# Substitutions in a minibinder against a Halorussus response regulator

The starting design was a 63-residue minibinder that laid its second helix across a response regulator from Halorussus, with its first helix supporting one edge of the interface. The target sequence may represent a single domain of that protein. All structures and binding effects were computed by a model, and none was measured.

Target sequence: MPDLPMPETPTVLIVDDNRPLADGFAQALHDEYETLTAYTAREARESLHEDVDVVLLDRRLPDTSGDRLLEEIRASGYDCRVAIVSAEEPTDGSDLDCDRYLTKPLSGVDAVRRAVSDLLDFDVSH

Starting design: DRRRRIEEFLDQLEELLFRLFLRFLRRRRYRGGDNRRRVDRILDIFFETITYLDFLRNRLLRR

Structure prediction before any mutation:
């Protein structure tokens, strides 16, 4: 079968209760990825499915901590990559099972795009 | 009290900035052509500004 240009676009789920920031992530990524936004953990659970490739996850959510949502994602067997995006620095002894940690404030759009690209490259044979 | 008013001001400022940025980005994408460098500069300013305000909110208003 001949190669098709972009037969499957990776899907990024953005979970952050700061709506301007979450929608900004979507704007930064929409040229290269399918994006979904969720502003609460409940919305994130409703949007999660086996085709989501990357989750950008805020640790502070109004209904549940992002740390707990990460535990739920891992327990459910989804094979997505998770980047934590947080104003809190990672602490010694933190056992977060995330693939990447981004500390706010972010230094521009490339920080987000590079993180997503790197996470997808780890899953691909590169 | 004063802390509560500061938090309300930051909320309003973030919403205003988002509406202005979104409206500005839409005009650039649909009327000014598909100039990725200009869109990226706008996104850079937005990201640096909004994540810094979000960082300050978490540091200054939470105990």
């Amino acid at each position: 079968m001949p190669d098709l240009p972009m037969p499957e676009t990776p899907t990024v789920l953005i979970v952050d209760d700061n709506r301007p920031l979450a929608d900004g992530f979507a704007q930064a990524l929409h040229d290269e990825y399918e994006t979904l936004t969720a502003y609460t953990a409940r919305e994130a659970r409703e949007s999660l499915h086996e085709d989501v490739d990357v989750v950008l996850l805020d640790r502070r959510l109004p209904d549940t901590s992002g740390d707990r949502l990460l535990e739920e994602i891992r327990a459910s067997g989804y094979d997505c990559r998770v980047a934590i995006v947080s104003a809190e620095e990672p602490t010694d002894g933190s056992d977060l099972d995330c693939d990447r940690y981004l500390t706010k404030p972010l230094s521009g759009v490339d920080a987000v795009r590079r993180a997503v690209s790197d996470l997808l490259d780890f899953d691909v044979s590169h | 009290d004063r802390r509560r008013r500061i938090e309300e001001f930051l909320d309003q400022l973030e919403e205003l900035l988002f509406r202005l940025f979104l409206r500005f980005l839409r005009r650039r994408r649909y009327r000014g052509g598909d100039n990725r460098r200009r869109v990226d500069r706008i996104l850079d300013i937005f990201f640096e500004t909004i994540t810094y305000l979000d960082f300050l909110r978490n540091r200054l208003l939470r105990r």

At the centre, binder F47, I50 and T51 covered a largely nonpolar patch formed by target L21, G24, F25 and the stretch from P105 to V109. Binder D44 and T51 hydrogen-bonded to the target backbone at V109 and L106, respectively. Salt bridges flanked the patch, joining binder D40 to target R113 and binder D54 to target K104. Each candidate was built from, and compared with, the best design so far, called the incumbent.

## R62->E

The substitution R62->E, in the binder's C-terminal loop, left predicted binding unchanged. The arginine had rested against target R60 despite their shared positive charge. Glutamate removed that repulsion but formed no lasting contact of its own, and the starting design remained the incumbent.

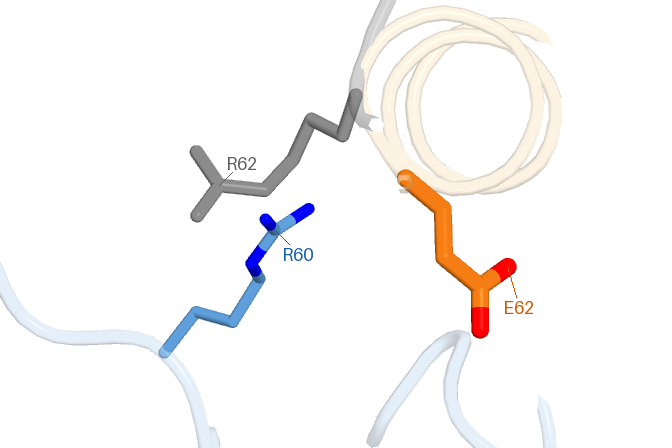
R62->E is shown near target R60, with the old side chain in gray, the new one in orange and the target in blue. In every panel, a dashed line is a polar contact in that particular model; the text counts only contacts that most of the models share.

## F47->I and E48->R

Combining F47->I and E48->R in helix 2 greatly improved predicted binding. The isoleucine kept the phenylalanine's contacts with target G24, F25, G108 and V109, gave up A28 and V112, and added L106. The glutamate had simply lain against target S107, whereas arginine also hydrogen-bonded to its backbone and reached G108. Elsewhere, binder D44 gained contact with target V109, and binder T51 with target F25.

A smaller central side chain may have let the helix settle more closely while arginine secured the target loop, but neither substitution was tested alone. This candidate became the incumbent.

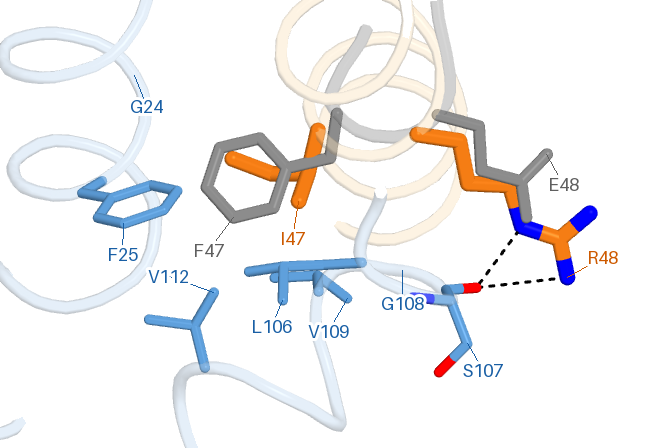
F47->I and E48->R are shown with target G24, F25, L106 to V109, and V112.

## D44->T

With D44->T in helix 2, the candidate came out level in the prediction and was not retained. Threonine preserved the hydrogen bond to the backbone of target V109 but leaned on G108 in place of V109. Binder I47 also lost touch with target V109, while binder T51 gained target K104. The conserved backbone bond may explain why these shifts were tolerated.

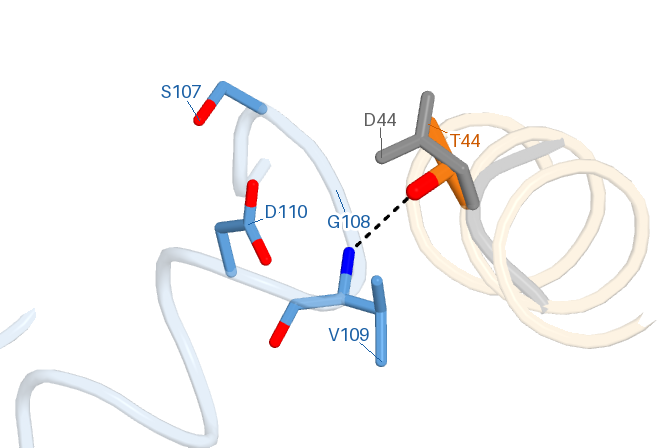
D44->T is shown beside target S107, G108, V109 and D110.

## I50->T and D54->E

The helix 2 pair I50->T and D54->E sharply reduced predicted binding and was discarded. Isoleucine had covered target P20 and L21, but the smaller, more polar threonine reached only L21. Glutamate kept the aspartate's hydrogen bond to target N18 and salt bridge to target K104, yet no longer touched target L21. Poorer coverage of this nonpolar surface was a plausible cause, and either substitution could have contributed.

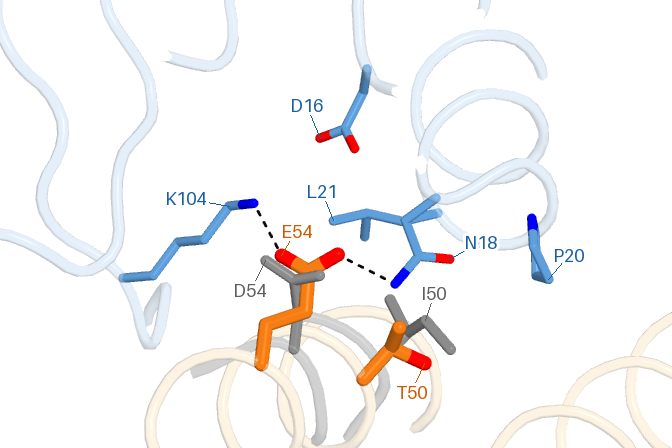
I50->T and D54->E are shown with target D16, N18, P20, L21 and K104.

## L25->K

Predicted binding was unchanged by L25->K in helix 1, so the incumbent stood. Leucine had rested against target Q27, and lysine hydrogen-bonded to it instead. Binder R29 lost its own hydrogen bond to that glutamine while binder F18 gained a contact with it, suggesting a roughly even exchange.

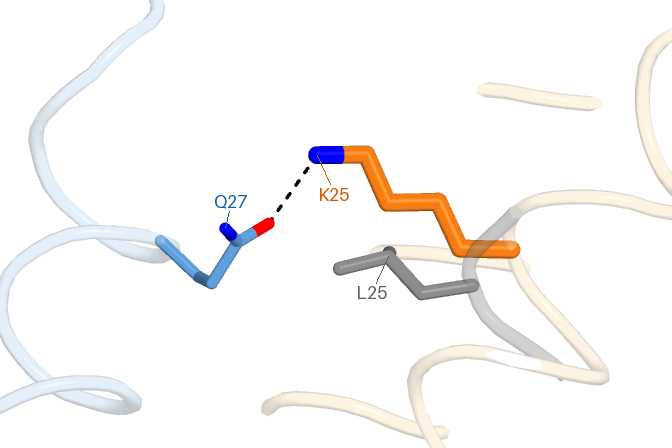
L25->K is shown next to target Q27.

## D54->W

The candidate carrying D54->W in helix 2 came out far behind in the prediction and was dropped. Aspartate had bonded to target N18, paired with target K104 and touched target L21. With tryptophan, the binder could not be placed reliably, so no new contacts could be assigned. A bulky, neutral ring cannot form the salt bridge and may also have been too large for the site.

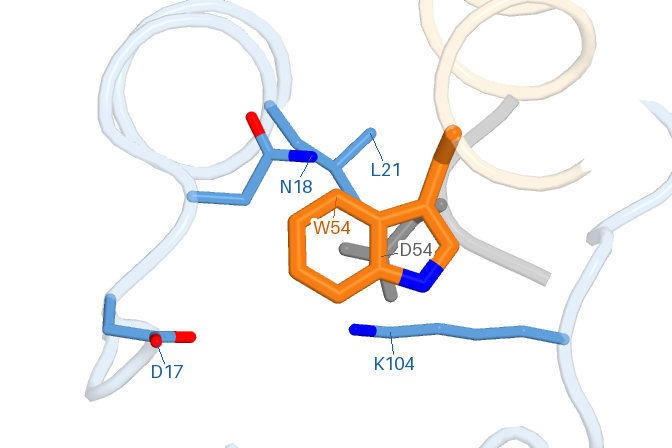
D54->W is shown with target D17, N18, L21 and K104.

## L43->N

L43->N, in helix 2, made no appreciable difference to predicted binding and was not kept. Leucine had touched target Q27, A28 and V109, and asparagine retained the latter two. Binder R29 lost its bond to target Q27, and binder F46 its contact with target P20. Tolerance of a similarly sized amide suggested that this position did not depend on a hydrophobic side chain.

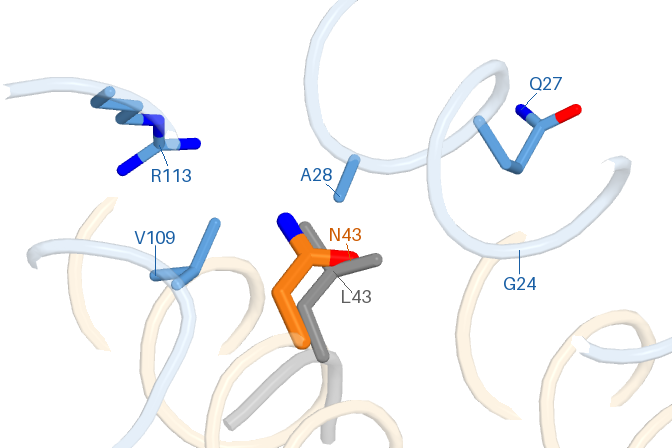
L43->N is shown among target G24, Q27, A28, V109 and R113.

## D44->N

After D44->N in helix 2, predicted binding stayed about the same, and the incumbent was kept. Asparagine reproduced both the aspartate's contact with target V109 and its hydrogen bond to that residue's backbone. Together with the threonine result, this implied that the negative charge was dispensable, since a neutral oxygen can also accept a backbone hydrogen bond.

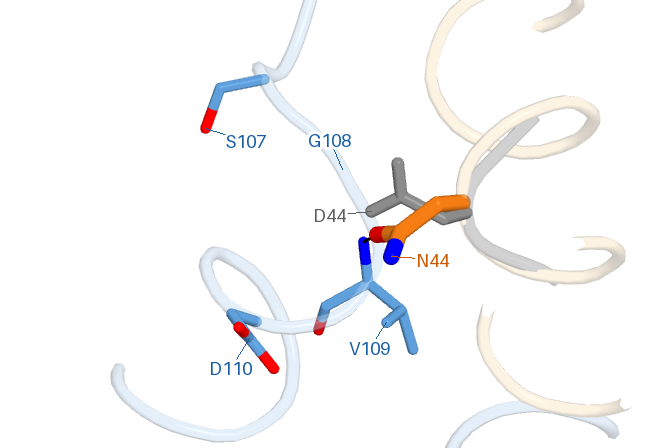
D44->N is shown against target S107, G108, V109 and D110.

## L25->D

The substitution L25->D in helix 1 reduced predicted binding and was set aside. Leucine had lain against target Q27, but aspartate only grazed it, and binder R29 lost its hydrogen bond there. That bond had also disappeared with lysine at no cost, so the likelier explanation was that the short carboxylate offered little to replace the leucine's contact.

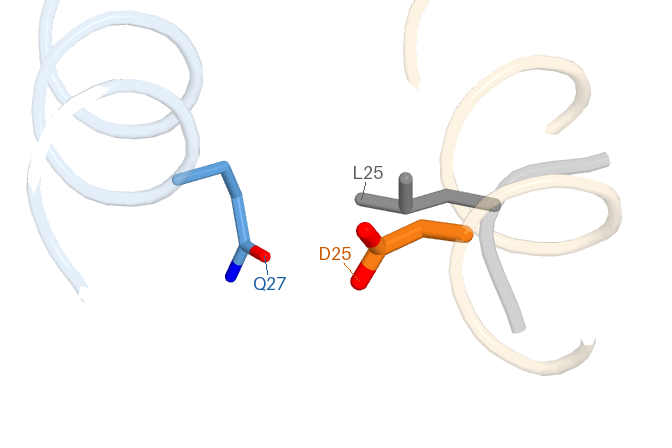
L25->D is shown next to target Q27.

## F18->W and T51->S

Pairing F18->W in helix 1 with T51->S in helix 2 put the candidate behind in the prediction. Tryptophan met target P20 and D23, as phenylalanine had. Serine kept the hydrogen bond to the backbone of target L106 but, lacking threonine's methyl group, lost target F25. Binder L25 and R29 also disengaged from target Q27. The cost could not be divided between the substitutions, and neither was retained.

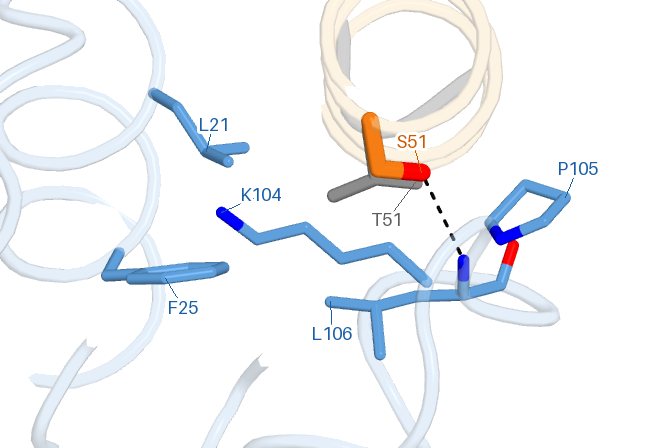
T51->S is shown with target L21, F25, K104, P105 and L106.

## I50->V and T51->S

Predicted binding was reduced when I50->V accompanied T51->S in helix 2, and the incumbent stood. Each substitution removed a single carbon. Valine held target L21 but lost P20, while serine again kept its backbone bond and lost target F25. The result suggested that the centre of the interface was sensitive to small losses of nonpolar volume, without showing which loss mattered more.

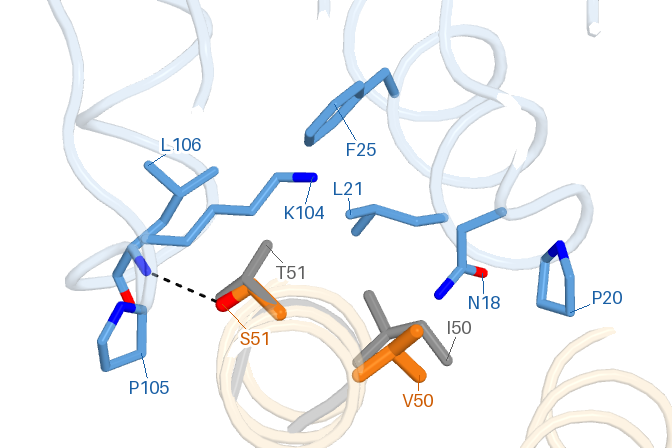
I50->V and T51->S are shown with target N18, P20, L21, F25 and K104 to L106.

## R48->V and I50->W

Together, R48->V and I50->W in helix 2 caused a large reduction in predicted binding and were rejected. Valine still touched target S107 but lacked arginine's hydrogen bond to its backbone and the contact with target G108. Tryptophan kept the isoleucine's contacts with target P20 and L21 and added a hydrogen bond to target N18, while binder D54 lost target L21. A looser hold on the target loop, crowding by the ring, or both may have outweighed the new bond.

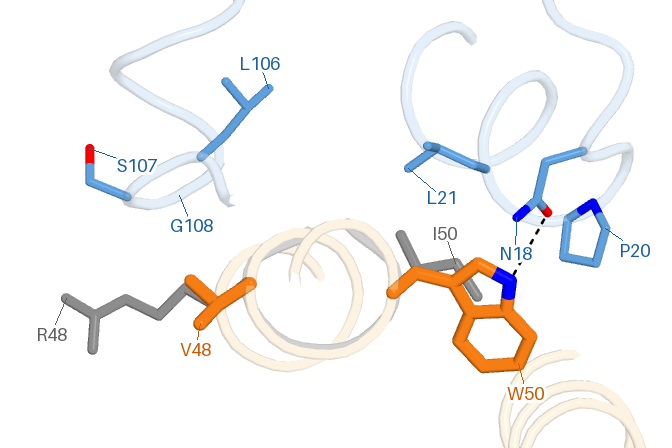
R48->V and I50->W are shown with target N18, P20, L21 and L106 to G108.

## R36->W and R48->W

The candidate with R36->W and R48->W, both in helix 2, fell far behind in the prediction and was not kept. At binder position 36, tryptophan removed a positive charge near target R113 but found no stable partner. At position 48, it touched target S107 without the backbone bond or the contact with G108. The same losses had accompanied valine, which pointed to a role for binder R48, although both candidates carried another substitution.

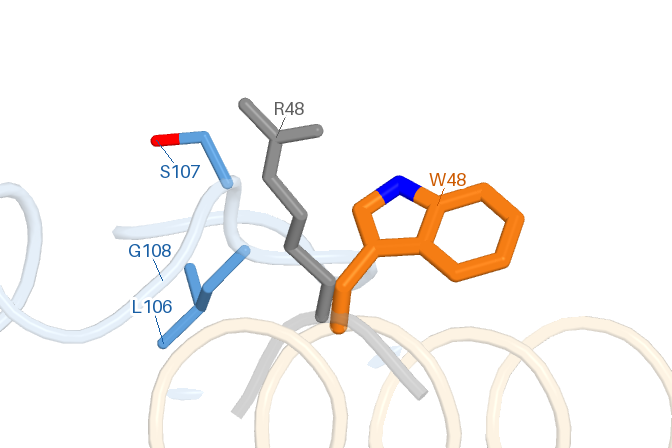
R48->W is shown beside target L106, S107 and G108.

## F21->L

With F21->L in helix 1, the candidate came out ahead in the prediction. Leucine touched target Q27 just as phenylalanine had, and the differences appeared elsewhere. Binder F18 gained target G24 and Q27, binder T51 gained target K104, and binder F46 lost target P20. The smaller side chain may have given its neighbours room to fit against the target helix. This candidate became the incumbent, carrying F21->L along with F47->I and E48->R.

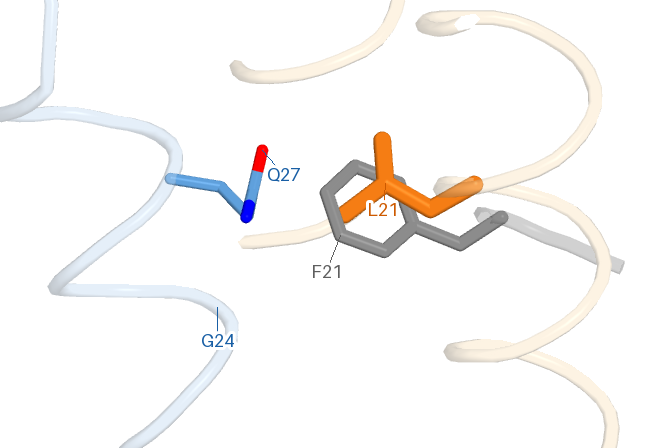
F21->L is shown near target G24 and Q27.

## E14->I

E14->I, in helix 1, strongly reduced predicted binding and was discarded. Both side chains touched target P20. However, binder F18 lost target G24 and Q27, and binder L43 lost target A28, even as binder R48 gained a backbone hydrogen bond to target S107 relative to the incumbent. The branched, nonpolar isoleucine may have altered how helix 1 sat, although its own contact did not explain so large an effect.

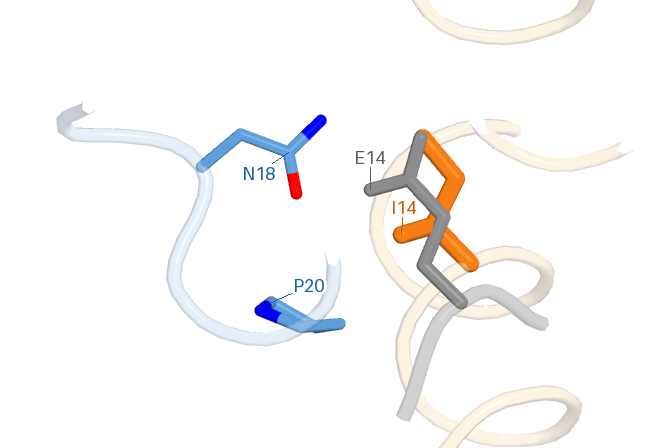
E14->I is shown with target N18 and P20.

## Q12->R

Predicted binding was unchanged with Q12->R in helix 1, and the incumbent remained. Neither glutamine nor arginine made a persistent contact with the target, consistent with a position outside the interface.

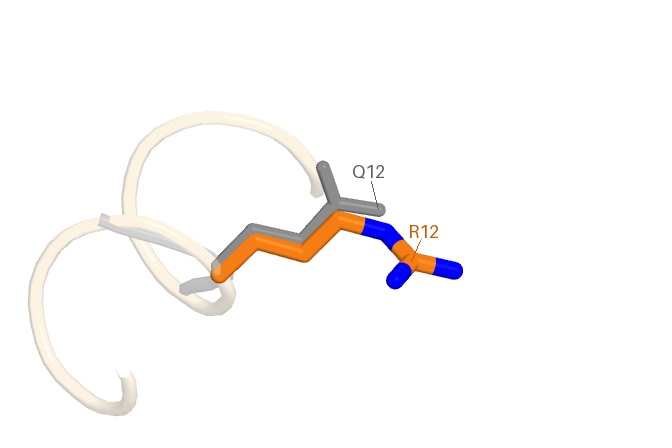
Q12->R is shown with no target residue near enough to be drawn.

## Y52->F

The Y52->F candidate, altered in helix 2, drew level with the incumbent in the prediction and did not replace it. Both rings lay against target P105. Aromatic faces commonly pair well with proline, and the tyrosine hydroxyl appeared to add little.

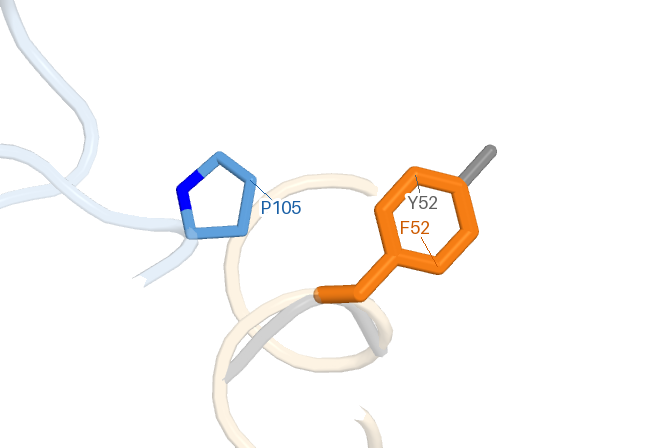
Y52->F is shown against target P105.

## E14->S

The helix 1 substitution E14->S left predicted binding essentially unchanged and was not adopted. Serine maintained the glutamate's contact with target P20. Neither charge nor length therefore seemed necessary here, and the penalty for isoleucine more probably arose from its shape or nonpolar character.

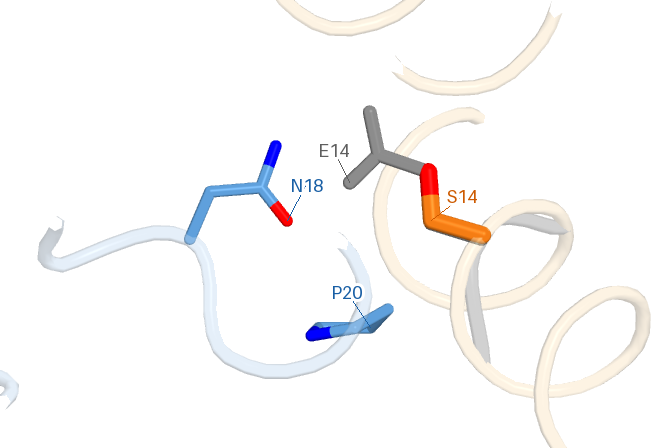
E14->S is shown with target N18 and P20.

## L43->S and T51->Y

Introducing L43->S and T51->Y into helix 2 greatly reduced predicted binding, and neither was kept. Leucine had touched target Q27, A28 and V109, while threonine had nestled among target L21, F25 and K104 to L106, bonding to the L106 backbone. The new complex was too uncertain for its contacts to be read. Tyrosine probably did not fit the threonine's confined site, but a contribution from serine could not be excluded.

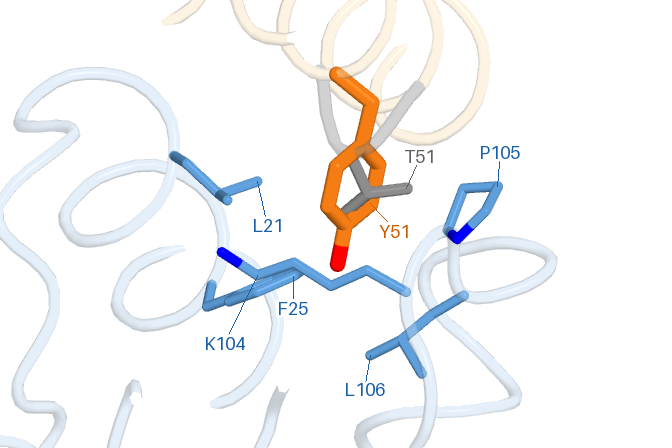
T51->Y is shown with target L21, F25, K104, P105 and L106.

## The resulting design

The best design carried F21->L, F47->I and E48->R. It came out far ahead of the starting design in predicted binding, and its interface was modelled with confidence.

Final design: DRRRRIEEFLDQLEELLFRLLLRFLRRRRYRGGDNRRRVDRILDIFIRTITYLDFLRNRLLRR

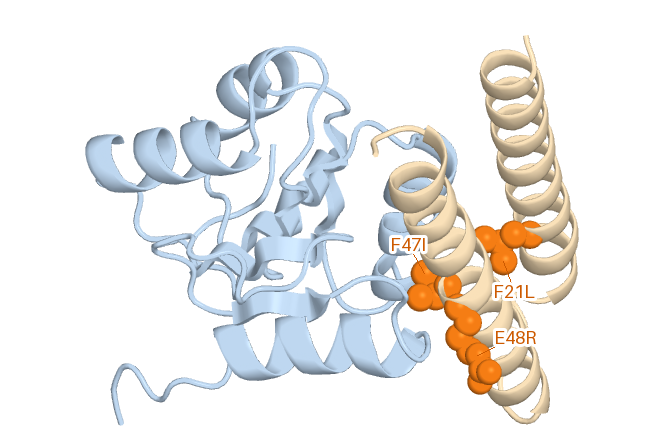
The whole final complex is shown with the target in pale blue, the binder in pale orange and the side chains that differ from the start as orange spheres.

## What the target wants from a binder

The predictions favored a helix with compact, branched side chains over the target's nonpolar patch: binder I47 against target F25, L106, G108 and V109, binder I50 over target P20 and L21, and binder T51 touching target F25 while bonding to the L106 backbone. Every candidate that shrank or enlarged position 50 or 51 fell behind, though always with a second substitution present.

Around this core, the favored design used binder D54 to engage target N18 and K104, and the long R48 side chain to reach target S107 and G108. Binder position 44 accepted aspartate, asparagine or threonine, each bonding to the backbone of target V109. The salt bridge from binder D40 to target R113 persisted but was never tested. On helix 1, the predictions preferred leucine to phenylalanine at position 21, a side chain able to reach target Q27 at position 25, and glutamate or serine at position 14. Binder positions 12, 43, 52 and 62 tolerated the single substitutions tried.

The predictions argued against isoleucine at binder position 14, aspartate at 25 and tryptophan at 54. Less directly, through paired substitutions, they also disfavored large aromatic residues at 48, 50 and 51.